The target is a HEPN domain-containing protein from Actinomycetes, possibly one domain of a longer chain. The binding site is mostly helical, a hydrophobic patch bordered by charged side chains, with the N-terminal loop to one side.

Target sequence: MARWPRGEATIERLLAAGDLDAIDRSASDGGPLLAQAQRRLKIAEAALDIDTDGAYTNAYDAARLAATALLTQQGLRPTTRGGHRAVEEALLAQFGQGFAKFGVMRRRRHELDYPAATYTESSREEAEGAVGVARLFLDASKKILAELGFFDS

The starting design is a 64-residue minibinder: MKKNKLTEEERREIRDYKDFREKFRPVAKEFKKKSGGNDIALSLIIHVRENKRERYKELAKKAR

A model of the two together, with the target as the first chain:
């Protein structure tokens, strides 16, 4: 079986809507994005003692880059139109309810970057939680990347 | 007749599932301990394993 069978209808809809692009098999290596995610996680870990919002934001970015690597490995890439929402939607459909937490982090990160009147900065505990989630997700992504098939055929 | 219903690629898929299961059994246990349960990392591992198991079941049924 050449492609990931769960969430196929969602992926096809996102492709048809222009929220995701198909990319050539020659460009379908998620490894470089995982390496970039690792560097972002290191920044997040360092930021915990300096700026908890910054630690949270960088932890989310590490998780997003790892999530994008999972899609890239399958020959899928989010477009400007699809953005982070398309990544969240695709992975929730492919890998299940545990990815709802990715959406929670995405919305909280937006709140930290674009504060409204009800804004509260992240606590140390909240930021540490985000860093922990990103670390485990990145570790899991590295271990399974080669098991993902190209989304075509 | 029934025994030749699987292609060589399909036979390889059965072997790949068995190898994956053995390789990732300790990985899944590790992530369950570290995460305390239902999180992104464990969800990823479980769904990869479940997908391969479902394919294996299809091929086993075809081979009967």
């Amino acid at each position: 079986m050449a492609r990931w069978p769960r969430g196929e209808a969602t992926i096809e809809r996102l492709l048809a809507a222009g929220d995701l692009d198909a990319i050539d098999r020659s460009a379908s290596d998620g490894g470089p994005l995982l390496a970039q995610a690792q560097r972002r996680l290191k920044i997040a870990e360092a930021a915990l003692d300096i700026d908890t919002d910054g630690a949270y934001t960088n932890a989310y970015d590490a998780a997003r880059l790892a999530a994008t690597a999972l899609l890239t490995q399958q020959g899928l890439r989010p477009t400007t139109r699809g953005g982070h929402r398309a990544v969240e939607e695709a992975l929730l459909a492919q890998f299940g309810q545990g990815f709802a937490k990715f959406g929670v982090m995405r919305r909280r990160r937006h709140e930290l970057d674009y504060p409204a009147a009800t804004y509260t900065e992240s606590s140390r505990e909240e930021a540490e939680g985000a860093v922990g989630v990103a670390r485990l997700f990145l570790d899991a992504s590295k271990k399974i990347l080669a098991e993902l098939g190209f989304f075509d055929s | 007749m029934k025994k030749n219903k699987l292609t060589e690629e399909e036979r390889r898929e059965i072997r790949d599932y068995k190898d994956f299961r053995e390789k990732f059994r300790p990985v899944a246990k590790e992530f369950k301990k570290k995460s305390g349960g239902n999180d992104i990392a464990l969800s990823l591992i479980i769904h990869v394993r479940e997908n391969k198991r479902e394919r294996y079941k299809e091929l086993a049924k075809k081979a009967r």

The binder's first helix lies along target residues L136 to E147, while its second covers the patch around F95, F99 and F137 and reaches toward R6. Each candidate changes the running best, initially this starting design, and is compared with it. All structures and binding effects here are computed, not measured.

Binder V27 rests on the target's K143, and L44 sits among its L70, F95, F99, F137, A140 and I144. Is V27Y+L44K positive, negative or null for affinity?

Prediction: Strongly negative. No reliable bound structure emerges. A charge in that oily pocket is the natural suspect, though the pair alone can't establish it.

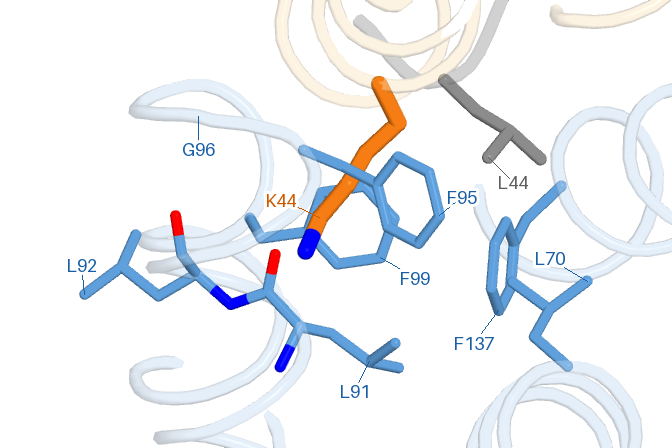
L44K (new side chain orange, old gray) laid onto the earlier pose, near target L70, F95, F99 and F137 (blue). Each close-up shows one of several predicted models, with close polar atoms joined by dashes; the text counts only contacts that most of the models share.

How does L44K alone, replacing the same pocket-bound leucine, change binding?

Prediction: It erodes binding severely, again leaving the pose uncertain. Lysine is sufficient to do the damage, probably because it must shed water without finding a countercharge.

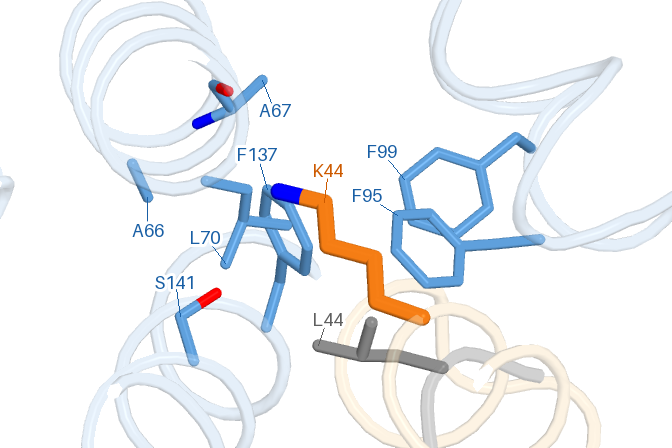
L44K laid onto the earlier pose, near target L70, F95, F99 and F137.

In the binder's first helix, F31 lies against target L136, D139, A140 and K143. What happens if we go with F31L?

Prediction: Binding gets weaker. Leucine makes no lasting contact, and binder K34, A41 and S43 lose their packing, although K52 gains a hydrogen bond to the backbone of target E147. The ring's reach and broad face seem to matter here.

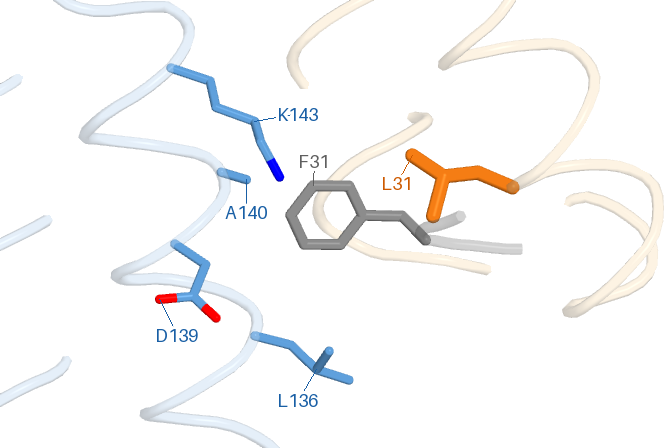
F31L beside target L136, D139, A140 and K143.

Binder D39, in the loop between the helices, grazes target G98 and L136, while A41 packs against L136. How would you rate D39F+A41Q?

Prediction: Negative, most likely, with no dependable pose. Either larger side chain might crowd this corner, but their effects can't be separated.

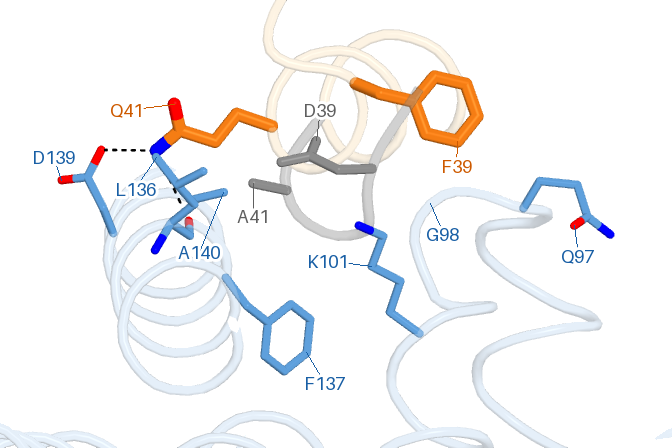
D39F+A41Q near target G98, L136, F137 and A140.

In the binder's second helix, H47 touches target R6 and F95. What does H47M do to binding?

Prediction: It leaves binding about as is. Methionine keeps those contacts and reaches target W4, so extra nonpolar contact apparently buys little at this rim position.

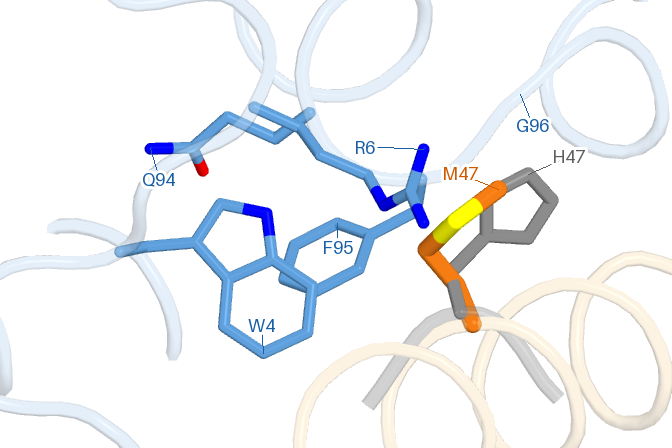
H47M beside target W4, R6 and F95.

Binder N38, in the loop, only brushes target G98, and I45 lightly touches A140 and I144. What follows from N38F+I45S?

Prediction: Binding gets much weaker, and the binder can't be placed with confidence. Such light contacts don't explain the loss; one or both residues may support the binder's own shape.

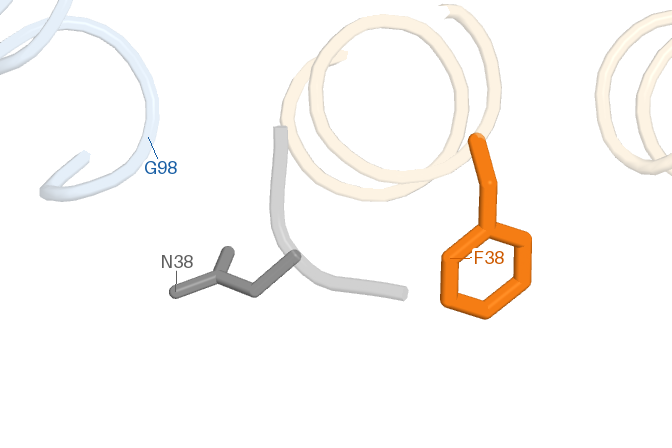
N38F laid onto the earlier pose, near target G98.

Binder A41 leans on target L136, and L44 occupies the pocket lined by F95, F99 and F137. Where does A41D+L44F leave affinity?

Prediction: Far lower, with no convincing pose. Aspartate brings a charge next to a leucine, and phenylalanine may overfill the pocket. Either could be responsible.

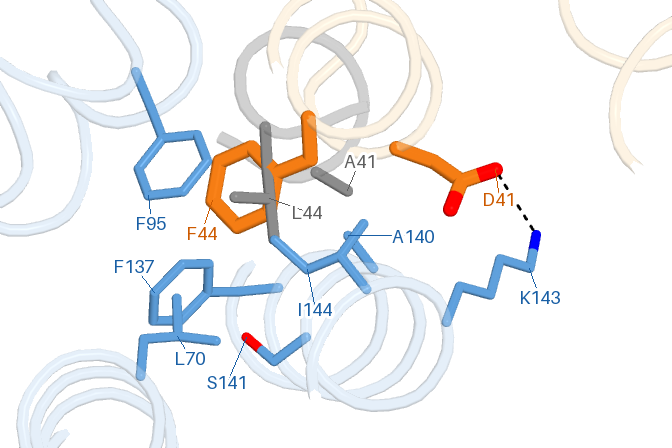
A41D+L44F near target L70, F95, F137 and I144.

Binder I40 contacts target F99, K101, F102 and F137, while H47 meets R6 and F95. How does I40M+H47N affect binding?

Prediction: It boosts binding, and this candidate becomes the running best. M40 keeps the aromatic contacts but lets go of K101. N47 packs against target W4 and F95 and hydrogen-bonds to R6 and the F95 backbone, while binder S43 gains a hydrogen bond to the backbone of target G98. A flexible hydrophobe among rings and an amide at the polar rim both make chemical sense, but neither is tested alone.

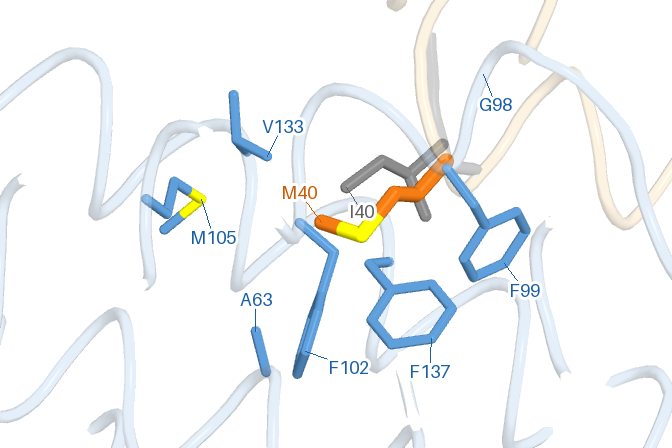
I40M beside target F99, F102, M105 and F137.

Binder F24 covers target K143 and I144, and L44 reaches across the pocket from L70 to A140. What happens with F24Y+L44V?

Prediction: Binding weakens. Y24 hydrogen-bonds to the K143 backbone but leaves I144. V44 keeps only F95, F137 and I144, and binder S43 slips off target F99. Valine looks too short for the pocket, though the tyrosine may also contribute.

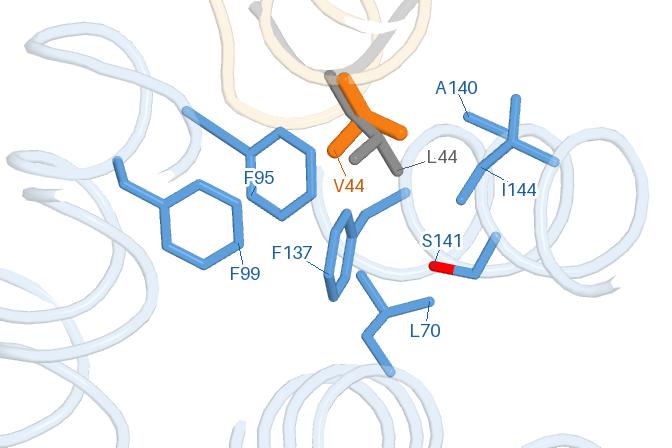
L44V among target L70, F95, F99, F137 and I144.

Binder K52 packs against target E147 and forms a salt bridge with it. Is K52R positive, negative or null?

Prediction: Positive, most likely, and it joins I40M+H47N in the running best. R52 keeps the salt bridge, and binder L44 now also touches target S141. Arginine's broad guanidinium group may pair better with the carboxylate and subtly reseat the helix.

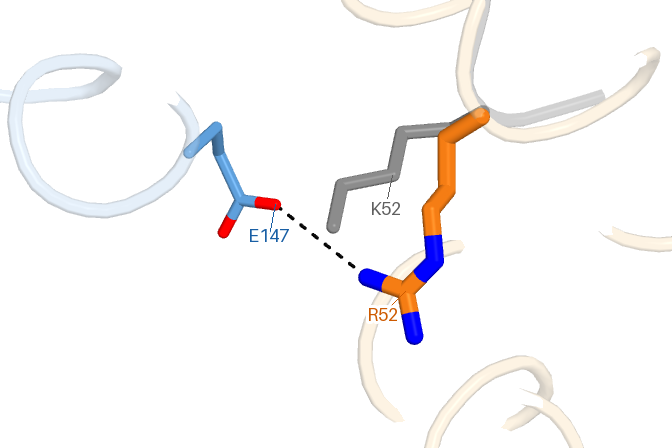
K52R beside target E147.

Binder F31 spans the target helix from L136 to K143, and L44 sits in the hydrophobic pocket. What is the effect of F31Q+L44K?

Prediction: It erodes binding badly, and no trustworthy pose remains. L44K alone did as much earlier, so this says little about glutamine.

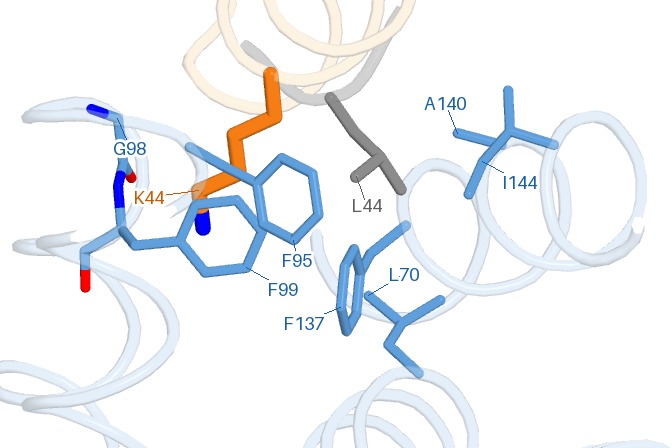
L44K laid onto the earlier pose, near target F95, F99, F137 and I144.

Binder D39 skims target G98 and L136, and M40 nestles against F99, F102 and F137. What if we choose D39N+M40T?

Prediction: Binding drops. N39 only grazes G98, while T40 hydrogen-bonds to the G98 backbone but loses F102. Binder S43 stops packing against target F99, and binder E54 loses a salt bridge to target R6. Threonine may cover the aromatic patch less well, but the loop change could equally explain the result.

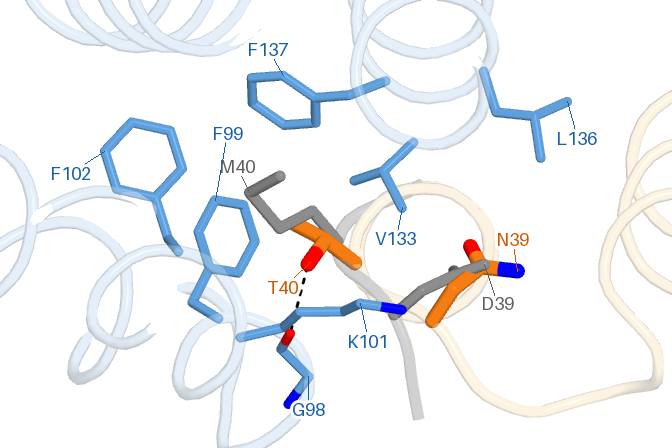
D39N+M40T near target G98, F99, F102 and F137.

In the binder's loop, N38 has just a glancing contact with target G98. How does N38G rate for affinity?

Prediction: Negative, most likely. Glycine brushes target L136 instead, and farther away, binder E50 and E54 lose their salt bridges to target R6. A looser loop may let the second helix shift.

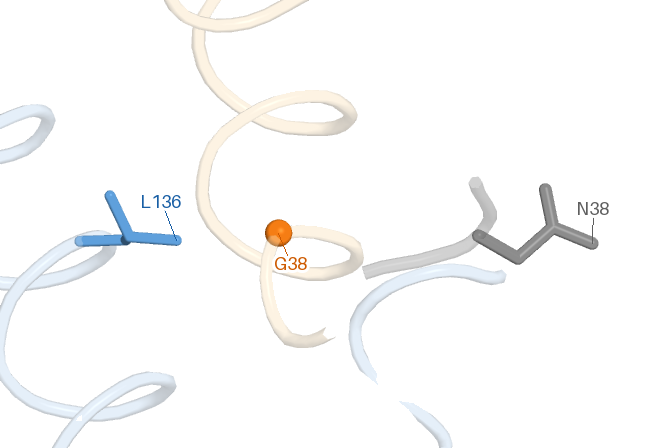
N38G near target L136, with the old binder laid onto the new pose.

Binder V27 rests against target K143. How does V27I change binding?

Prediction: It leaves binding essentially as is. Isoleucine touches the same lysine, and its extra carbon appears to find nothing more to grip.

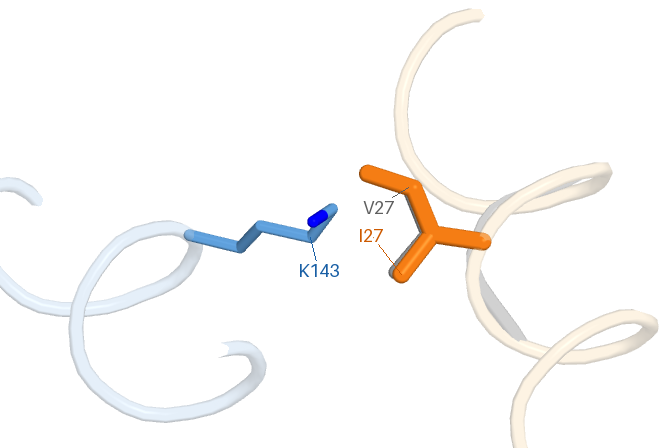
V27I beside target K143.

Binder L44 contacts target L70, F95, F99, F137, A140, S141 and I144. What comes of L44S?

Prediction: Binding gets far weaker. Serine holds no steady contact, and binder F24, S43 and N47 lose their packing against target K143, F99 and W4, respectively. A small polar side chain presumably leaves the pocket empty, unsettling both helices.

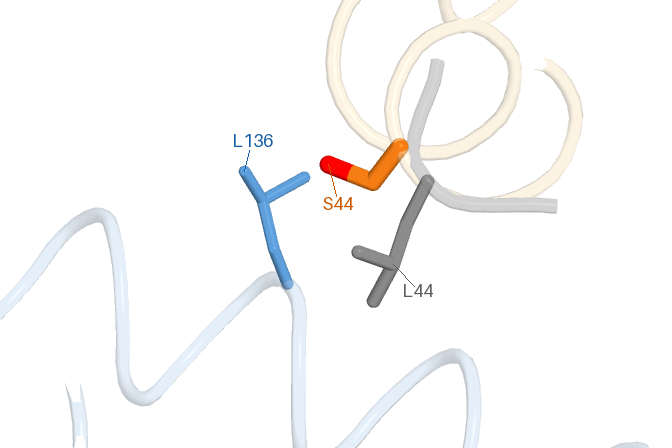
L44S near target L136, with the old binder laid onto the new pose.

Binder D39 sits just within reach of target G98 and L136. Which way does D39N alone move affinity?

Prediction: Down. Asparagine still grazes G98, and the contacts offer no clear explanation. The aspartate's charge may steady the loop or favor the target's nearby K101. This also means the earlier D39N+M40T loss can't be pinned on threonine.

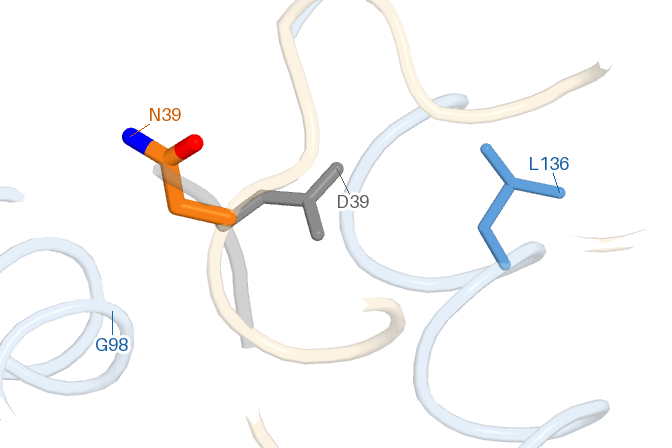
D39N near target G98 and L136.

Binder F24 lies on target K143 and I144, and I45 now packs against A140. What does F24L+I45V do?

Prediction: Binding stays roughly unchanged. L24 moves to target E147, and V45 only skims A140 and I144. Binder R52 loses its salt bridge and N47 its contact with target W4. Meanwhile, binder K23 and E30 form salt bridges to target E147 and K143, and binder E13 touches target M1. Gains and losses seem to cancel.

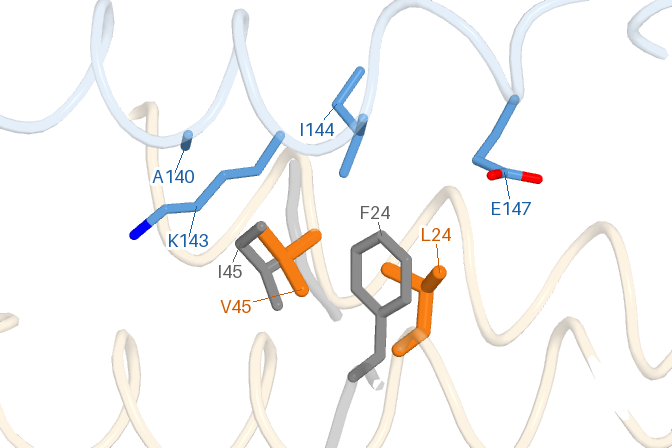
F24L+I45V beside target A140, K143, I144 and E147.

Binder F31 packs along target L136, D139, A140 and K143, and N47 hydrogen-bonds to R6 and the F95 backbone. What happens if we take F31Y+N47M?

Prediction: Binding gets weaker. Y31 adds hydrogen bonds to D139 and the A140 backbone, but M47 only packs against W4, R6 and F95, and binder F24 loses target K143. Giving up the asparagine's hydrogen bonds is a plausible cause, though tyrosine may share the blame.

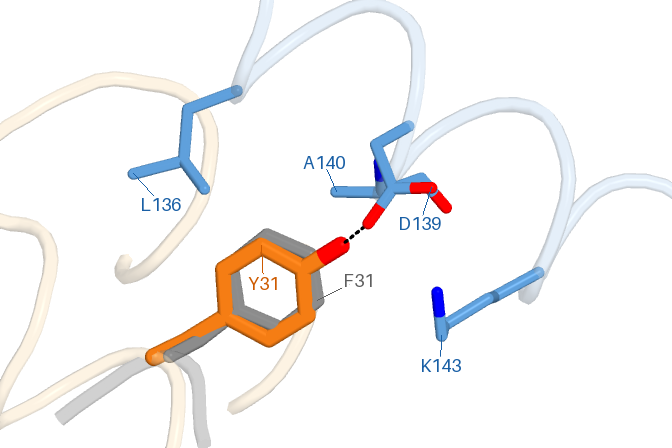
F31Y beside target L136, D139, A140 and K143.

The best design overall carries I40M+H47N+K52R. It is predicted to bind far better than the start, with a confidently modelled interface.

Final sequence: MKKNKLTEEERREIRDYKDFREKFRPVAKEFKKKSGGNDMALSLIINVRENRRERYKELAKKAR

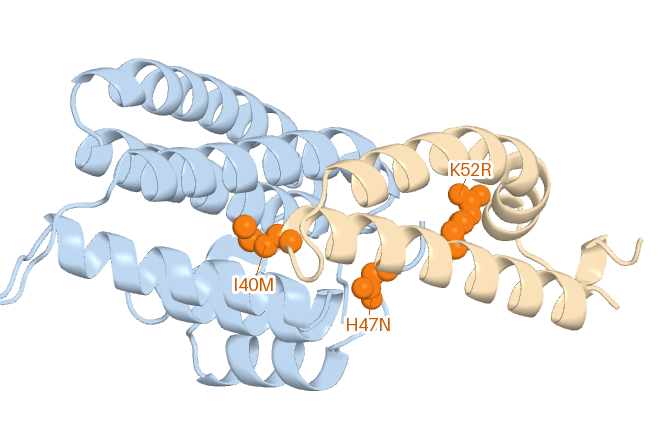
The final complex, with the target pale blue, the binder pale orange and the changed side chains as orange spheres.

So what does this target want? Above all, the predictions favor leucine at binder position 44, filling the pocket around target F95, F99, F137 and I144. They also favor phenylalanine at 31, lying flat along the target helix from L136 to K143. Methionine at 40 on the aromatic patch and asparagine at 47, hydrogen-bonding to target R6 and the F95 backbone, are favored as a pair.

At the edges, the predictions favor complementary charges: binder R52 opposite target E147, with binder E50 and E54 pairing with target R6 in the final model. Binder positions 24, 27 and 45 appear to tolerate modest hydrophobic swaps.

The predictions argue against a charged or small polar residue at 44, and against giving up the ring at 31. Resizing 44 or enlarging A41 also fares poorly, though only tested alongside other changes. Finally, they favor keeping the binder's N38 and D39, which hardly touch the target yet cost predicted affinity in every replacement tried.